Student: What surface of the target does this nanobody cover? The target is an antibiotic biosynthesis monooxygenase from the Bacteroidota/Chlorobiota group.

Its sequence is: MPKPLIRIVTMTFRPECAAAFVQLFDSVSDRIRRSPGCRHLTLLRDVDHPARFTTYSVWDSQDHLDDYRATTLFETTWKETKSMFAEPPVATSYVVERSDGAITSNQPLAGT

The starting nanobody is: EVQLVESGGGLVQAGGSLRLSCVASGITLSGRFTAWYRQPPGNERDWVATINIFGTGYADSVKGRFTVSRDNAKNTLYLQMNSLEPEDTATYYCWDLRENIWGQGTLVTVSS

A model of the two together, with the target as the first chain:
Amino acid sequence: MPKPLIRIVTMTFRPECAAAFVQLFDSVSDRIRRSPGCRHLTLLRDVDHPARFTTYSVWDSQDHLDDYRATTLFETTWKETKSMFAEPPVATSYVVERSDGAITSNQPLAGT
Amino acid sequence: EVQLVESGGGLVQAGGSLRLSCVASGITLSGRFTAWYRQPPGNERDWVATINIFGTGYADSVKGRFTVSRDNAKNTLYLQMNSLEPEDTATYYCWDLRENIWGQGTLVTVSS
């Protein structure tokens, strides 16, 4: 069976757009998470750059990610998101090579 | 020429209510990502509320007290503010993401 796909997208926004982006993410995150094959979705903020955010998402396969990216949900969300960028985004996809834990599930990271 | 013009600010006692308006010209607000921000005296501009095609969103400090809405026939964005607190004292701005434009602002002063 194919390994799950991890998708990492780092986005740097104009400072005034940081809160607006978090709201946009909140308005769509449940819908993205319910997309076929989506296992996990987390938004991270860079500790040293308050307008830089990273989405961490886990998908059953590349095909599932591709299908999501072809939806109206993605198209509409990305159109608004692009309007907020200060720098071009960086997006990379991975498969897990080694792991001590379940970073490919929707279970939140528990404890400390 | 695209313009956003806020109105409806003023002096109000704590616990009171006020409705702000933002009239747009040169753009049609229907379907757009628009928001209310506020700038308390001597502070940075803070996000307050957003309306977009996915719904509405609010800063934690105003949740349950403020409501953003839009009248598409009047091309006007509203902010209904209830249970006002002195900490809500600020100049309130409306903002359109796509044009990246701000109104001139309307001052709200909440006295104890």
């Amino acid at each position: 069976m194919p390994k799950p796909l991890i998708r990492i997208v780092t986005m740097t926004f104009r400072p005034e757009c940081a809160a607006a982006f978090v709201q946009l993410f909140d308005s769509v995150s449940d819908r993205i998470r319910r997309s076929p094959g989506c296992r996990h979705l987390t938004l991270l903020r860079d500790v040293d750059h308050p307008a830089r955010f990273t989405t961490y998402s886990v998908w059953d396969s590349q095909d599932h990610l591709d299908d999501y990216r072809a939806t109206t949900l993605f198209e509409t969300t990305w159109k608004e998101t692009k309007s907020m960028f200060a720098e071009p985004p960086v997006a990379t996809s991975y498969v897990v090579e080694r792991s001590d834990g379940a970073i490919t599930s929707n279970q939140p990271l528990a404890g400390t | 020429e695209v313009q956003l013009v806020e109105s409806g600010g003023g002096l109000v006692q704590a616990g009171g209510s006020l409705r702000l308006s933002c009239v747009a010209s040169g753009i049609t607000l229907s379907g757009r990502f628009t928001a209310w921000y506020r700038q308390p005296p001597g502070n940075e501009r803070d996000w307050v509320a957003t309306i977009n095609i996915f719904g509405t969103g609010y800063a934690d400090s105003v949740k349950g007290r403020f409501t953003v809405s839009r009248d598409n026939a009047k091309n006007t964005l509203y902010l209904q503010m209830n249970s006002l607190e002195p900490e809500d004292t600020a100049t309130y701005y409306c903002w359109d993401l796509r044009e990246n434009i701000w109104g001139q602002g309307t001052l709200v002063t909440v006295s104890s």

Tutor: It covers a mostly helical patch, where the target's nonpolar A20, L24, V28, L73 and M84 lie among polar residues such as E16, Q23 and E80. All structures and binding effects here are computed predictions, not measurements. Numbering is sequential along each chain, with no antibody scheme.

Student: The binder's F33, in CDR1, rests against target A20, L24, E80 and M84. Could F33Y boost affinity?

Tutor: No, predicted binding falls sharply. Tyrosine hydrogen-bonds to target Q23 and the A20 backbone but loses contact with L24 and E80. Accommodating its hydroxyl may shift the ring unfavorably.

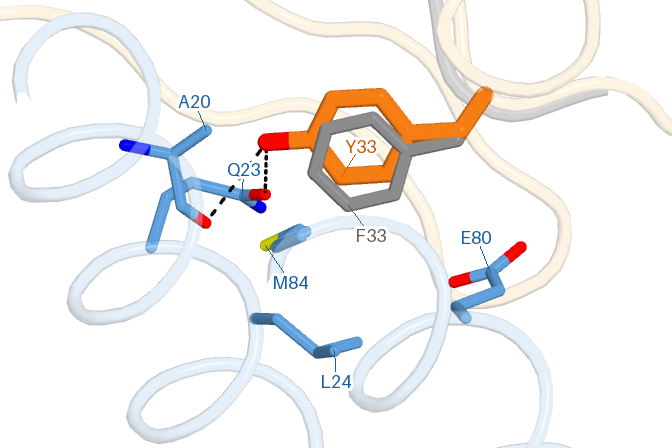
F33Y is shown with target A20, Q23, L24, E80 and M84, the old side chain in gray, the new in orange and the target's residues in blue. Each close-up shows one of several predicted models, with close polar atoms joined by dashes; the description keeps to bonds found in a majority of the models.

Student: In CDR3, L97 touches target E80, S83 and M84. With L97R as the only change, would binding remain the same?

Tutor: No, it is expected to drop greatly. The variant cannot be placed reliably on the target. Arginine may be too long for this spot, despite the opposite charge on E80.

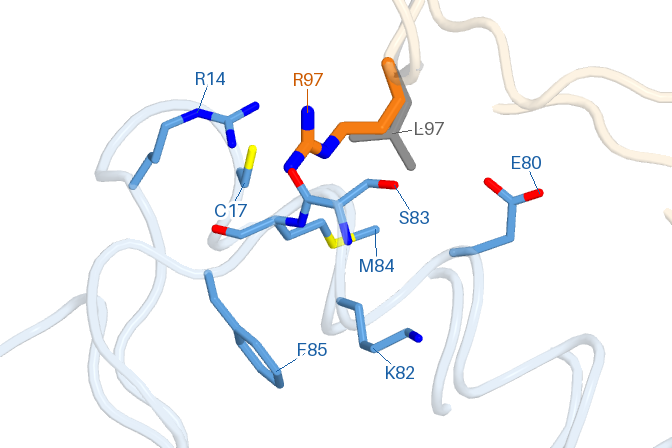
L97R is overlaid on the parent's pose, near target E80, S83 and M84.

Student: N100, also in CDR3, only grazes target R14 and E16. Should N100Y bind worse than the parent sequence?

Tutor: No, the prediction is about the same. Tyrosine hydrogen-bonds to both and lies against them and C17, while binder F54 loses target T77. The added contacts bring no evident gain, so N100 stays.

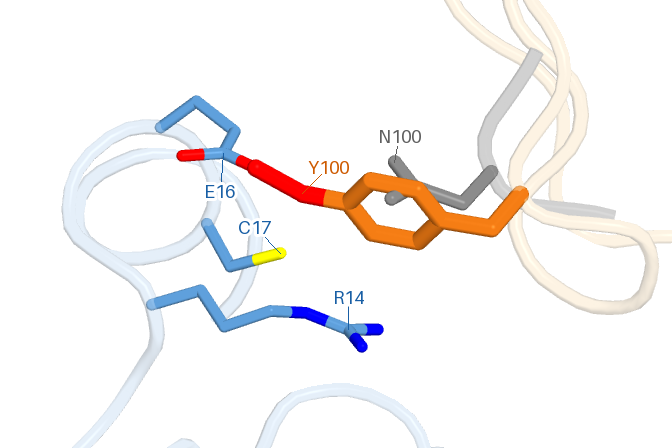
N100Y is shown with target R14, E16 and C17.

Student: G57, in CDR2, scarcely reaches target Q23. Does G57S make the association less stable?

Tutor: Yes, it is predicted to be far less stable, with no dependable binding pose. The position may need glycine's small size or backbone freedom.

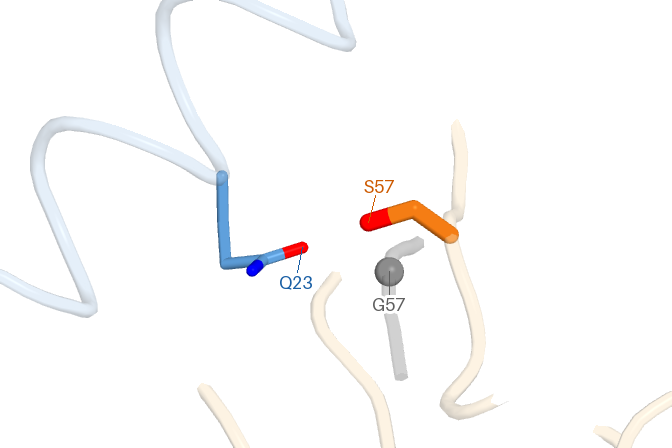
G57S is shown beside target Q23.

Student: Back at binder L97, against target E80, S83 and M84, could L97N strengthen binding?

Tutor: Yes, predicted binding improves, and L97N enters the parent sequence. Asparagine hydrogen-bonds to both the side chain and backbone of E80, suggesting that a short polar group suits this site. Binder W47, W95 and R98 also gain contacts with target A20, M84 and K79, respectively.

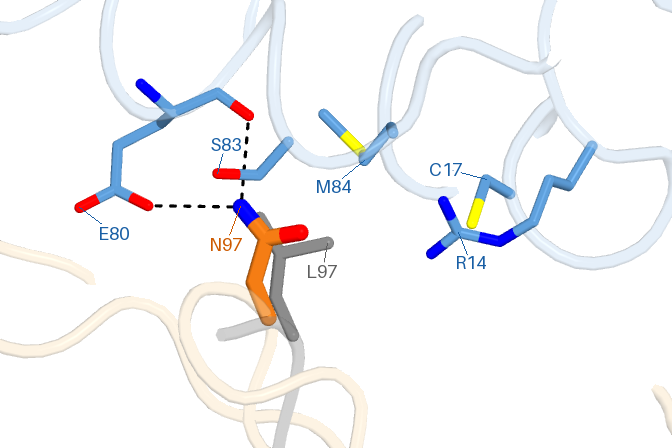
L97N is shown with target R14, C17, E80, S83 and M84.

Student: Binder G57 still just brushes target Q23. If G57S were the only difference from this new parent sequence, would binding hold steady?

Tutor: No, computed binding again falls steeply. In this trial serine does settle against Q23, but binder W47 loses target A20. Even a small side chain may disturb the neighboring fit.

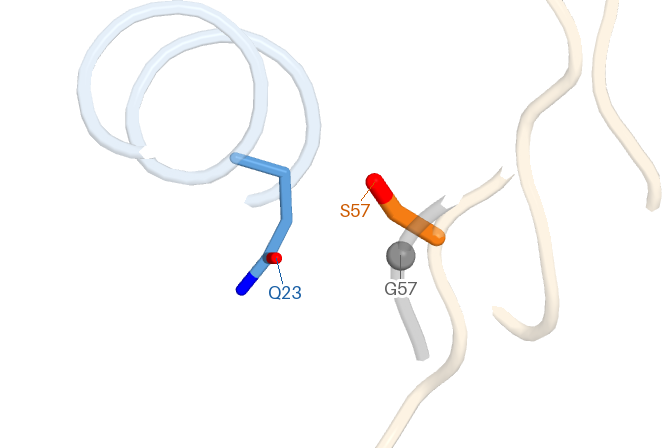
G57S is shown with target Q23.

Student: Should G57L, replacing that same glycine at the edge of target Q23, bind worse than the parent sequence?

Tutor: Yes, it is expected to bind far worse, and its placement is uncertain. With polar and nonpolar replacements both losing, space or backbone shape is the likelier constraint.

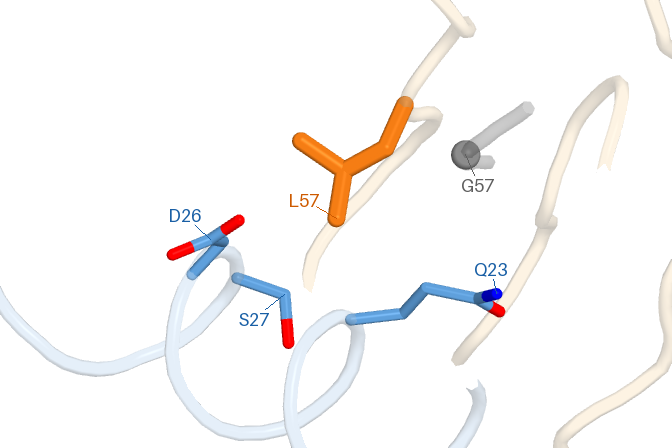
G57L is shown with target Q23, D26 and S27.

Student: Binder F33 still contacts target A20, L24, E80 and M84. With N97 in place, does F33Y destabilize the complex?

Tutor: Yes, predicted stability is lower. Tyrosine keeps those contacts and hydrogen-bonds to Q23 and the A20 backbone, while binder F54 loses target L24. The contacts do not clearly explain the result, though burying a hydroxyl may cost more than its bonds return.

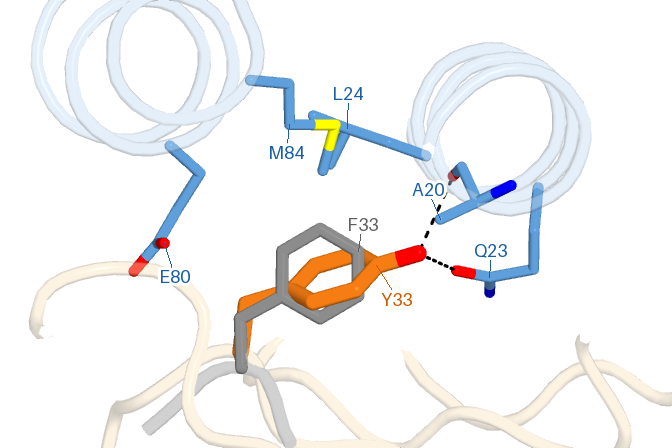
F33Y is shown among target A20, Q23, L24, E80 and M84.

Student: F54, in CDR2, nestles among target L24, S27, V28, R31, L73 and T76. Could F54M raise affinity?

Tutor: No, modeled affinity drops greatly. Methionine keeps only S27, V28 and R31, and binder I53 loses target T76. A flexible chain apparently cannot bridge the two helical stretches as the ring does.

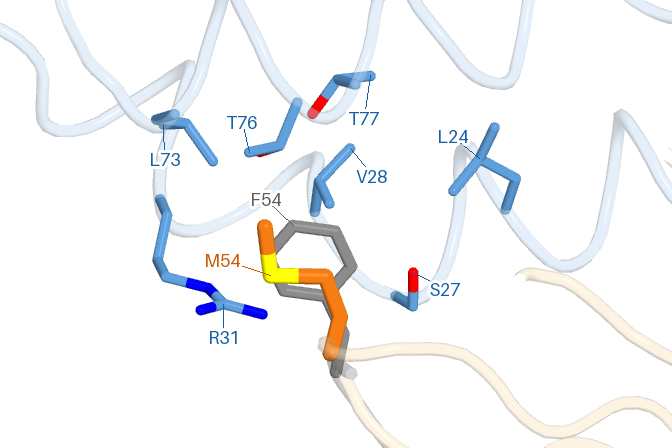
F54M is shown with target L24, S27, V28, R31, L73, T76 and T77.

Student: Suppose F33K alone replaces the binder's ring beside target A20, L24, E80 and M84. Would binding be unchanged?

Tutor: No, a large decrease is predicted, and no trustworthy pose emerges. Lysine probably brings its charge into surroundings that are too nonpolar, even with E80 nearby.

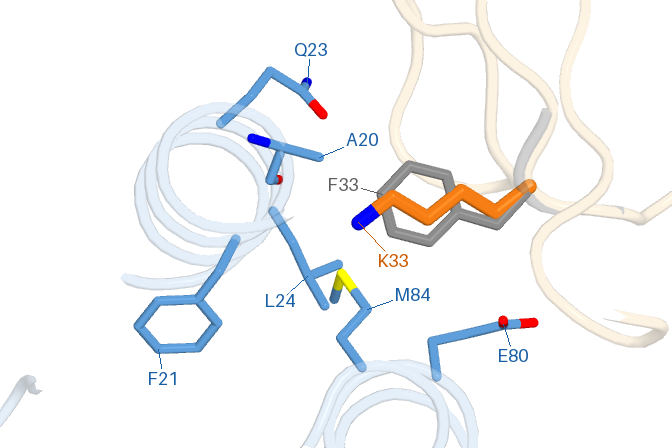
F33K is overlaid on the parent's pose, near target A20, L24, E80 and M84.

Student: And F33L, swapping that ring against target A20, L24, E80 and M84 for leucine? Should it bind worse than the parent sequence?

Tutor: No, it is predicted to bind better, so the parent sequence now carries F33L+L97N. Leucine touches L24 and E80, and its backbone hydrogen-bonds to E80. Binder N52 gains a hydrogen bond to target S27, while binder N97 and R98 pick up contacts with M84 and E80, respectively. A smaller nonpolar side chain may let the surrounding loops seat better.

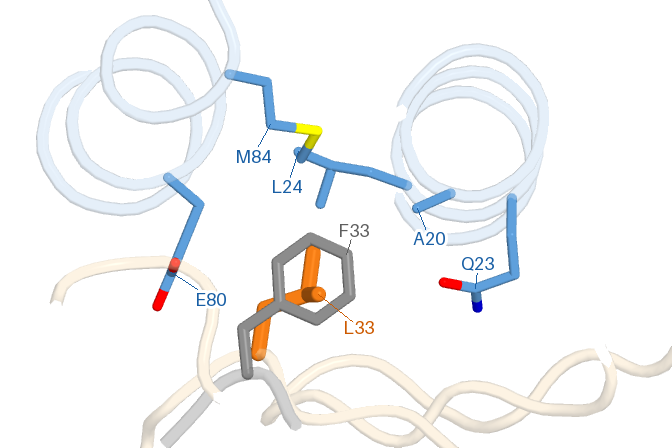
F33L is shown with target A20, Q23, L24, E80 and M84.

Student: Binder F54 now lies against target S27, V28, R31, L73 and T76. Does F54T loosen the association?

Tutor: Yes, the prediction is a much less stable complex. Threonine hydrogen-bonds to the side chain and backbone of S27 and still touches R31, but gives up V28, L73 and T76. The polar bonds seem a poor substitute for that packing.

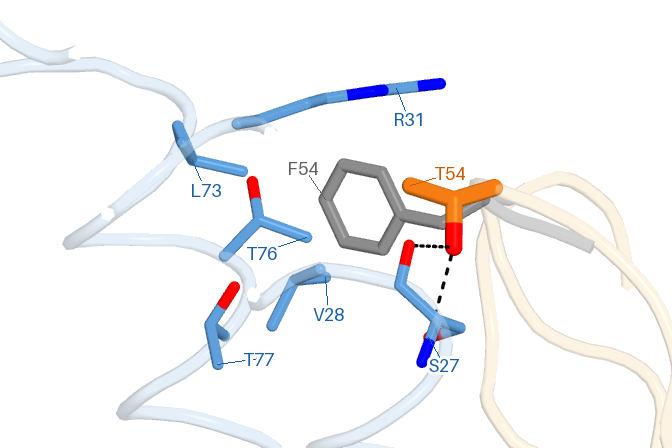
F54T is shown with target S27, V28, R31, L73, T76 and T77.

Student: T56, in CDR2, makes only glancing contact with target Q23. Could T56H boost binding?

Tutor: No, predicted binding stays about level, and T56 is retained. Binder W95 regains a contact with target M84, but histidine hardly engages Q23 either, so this position probably contributes little.

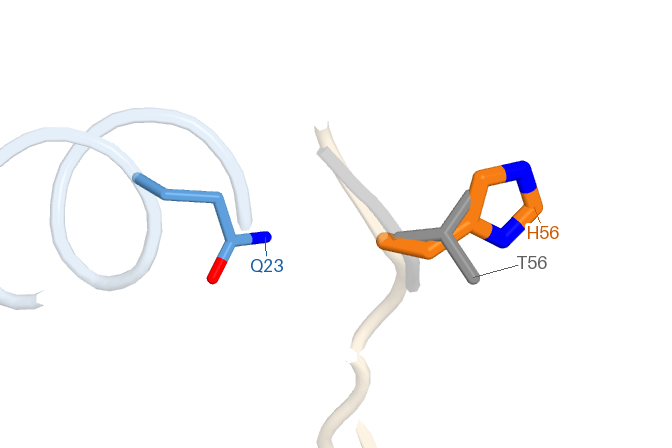
T56H is shown beside target Q23.

Student: If F54I alone replaced the binder's ring against target S27, V28, R31, L73 and T76, would binding stay the same?

Tutor: No, it is expected to weaken greatly, and the pose is too uncertain to read contacts from. Being nonpolar seems insufficient here without phenylalanine's reach and flat shape.

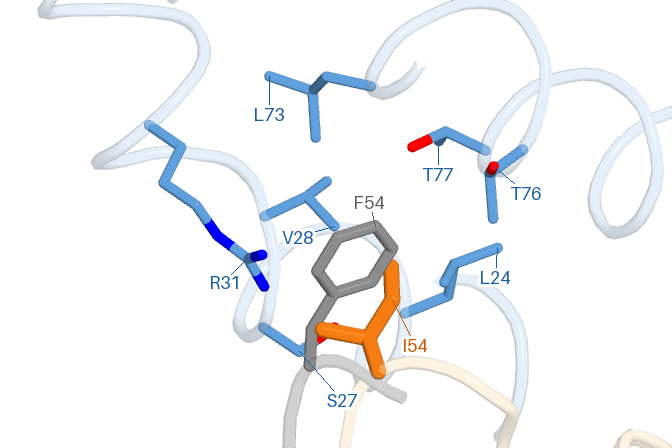
F54I is shown with target L24, S27, V28, R31, L73, T76 and T77.

Student: Binder N97 hydrogen-bonds to target E80 and touches M84. Should we expect N97Q to bind worse than the parent sequence?

Tutor: Yes, far worse in the predictions, with no reliable placement. Glutamine offers the same amide one carbon farther out, which may spoil the geometry of the bonds to E80.

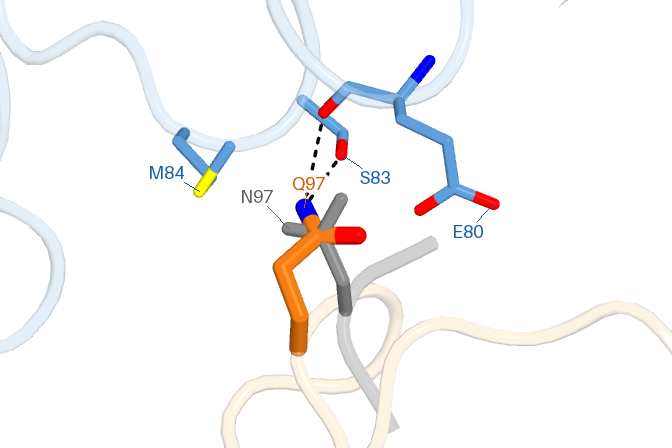
N97Q is shown with target E80, S83 and M84.

Student: T50, in CDR2, leans on target Q23. Does T50S make the complex less stable?

Tutor: No, it is predicted to become more stable, and the change is kept. Serine still touches Q23, and binder W95 gains target A20 and M84, although binder L33 loses target L24 and binder N52 loses its bond to Q23. Removing a methyl group may let the surfaces settle together differently.

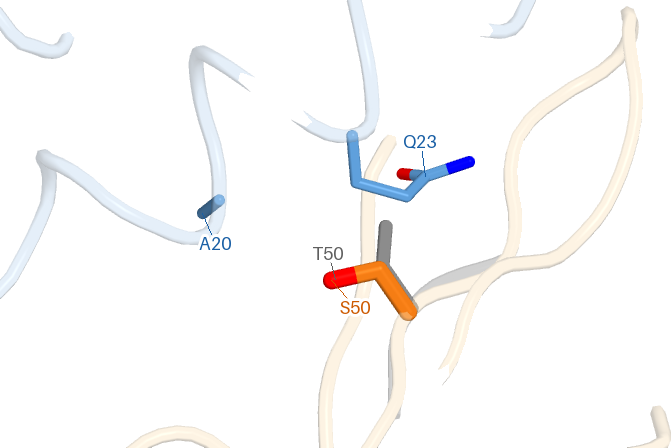
T50S is shown with target A20 and Q23.

Student: Which design comes out best overall?

Tutor: The one carrying F33L+T50S+L97N, which has a confidently modeled interface and is predicted to bind far better than the start.

Its sequence is: EVQLVESGGGLVQAGGSLRLSCVASGITLSGRLTAWYRQPPGNERDWVASINIFGTGYADSVKGRFTVSRDNAKNTLYLQMNSLEPEDTATYYCWDNRENIWGQGTLVTVSS

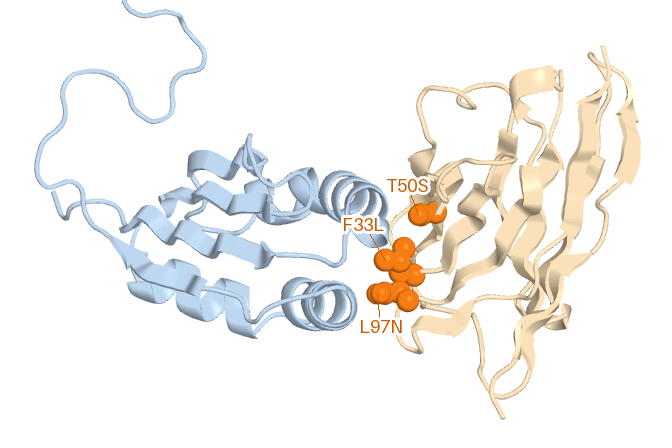
The whole final complex is shown with the target in pale blue, the binder in pale orange and the side chains of F33L+T50S+L97N as orange spheres.

Student: So what does this target want from a binder?

Tutor: The predictions favor an aromatic ring at binder position 54, spanning target S27, V28, R31, L73 and T76. Near target E80, they favor a compact nonpolar leucine at 33 and a short, hydrogen-bonding asparagine at 97. Beside target Q23, they favor small residues: serine at 50 and glycine at 57. Binder W47 and W95 pack around target A20, and binder Y37 bonds to the target's E16 backbone, though no trial tests those three.

The predictions argue against tyrosine or lysine at 33, long polar side chains at 97, adding a side chain at 57 and giving up the ring at 54. The changes tried at 56 and 100 make little difference. Across this surface, extra hydrogen bonds appear to help only when the side chain carrying them also fits.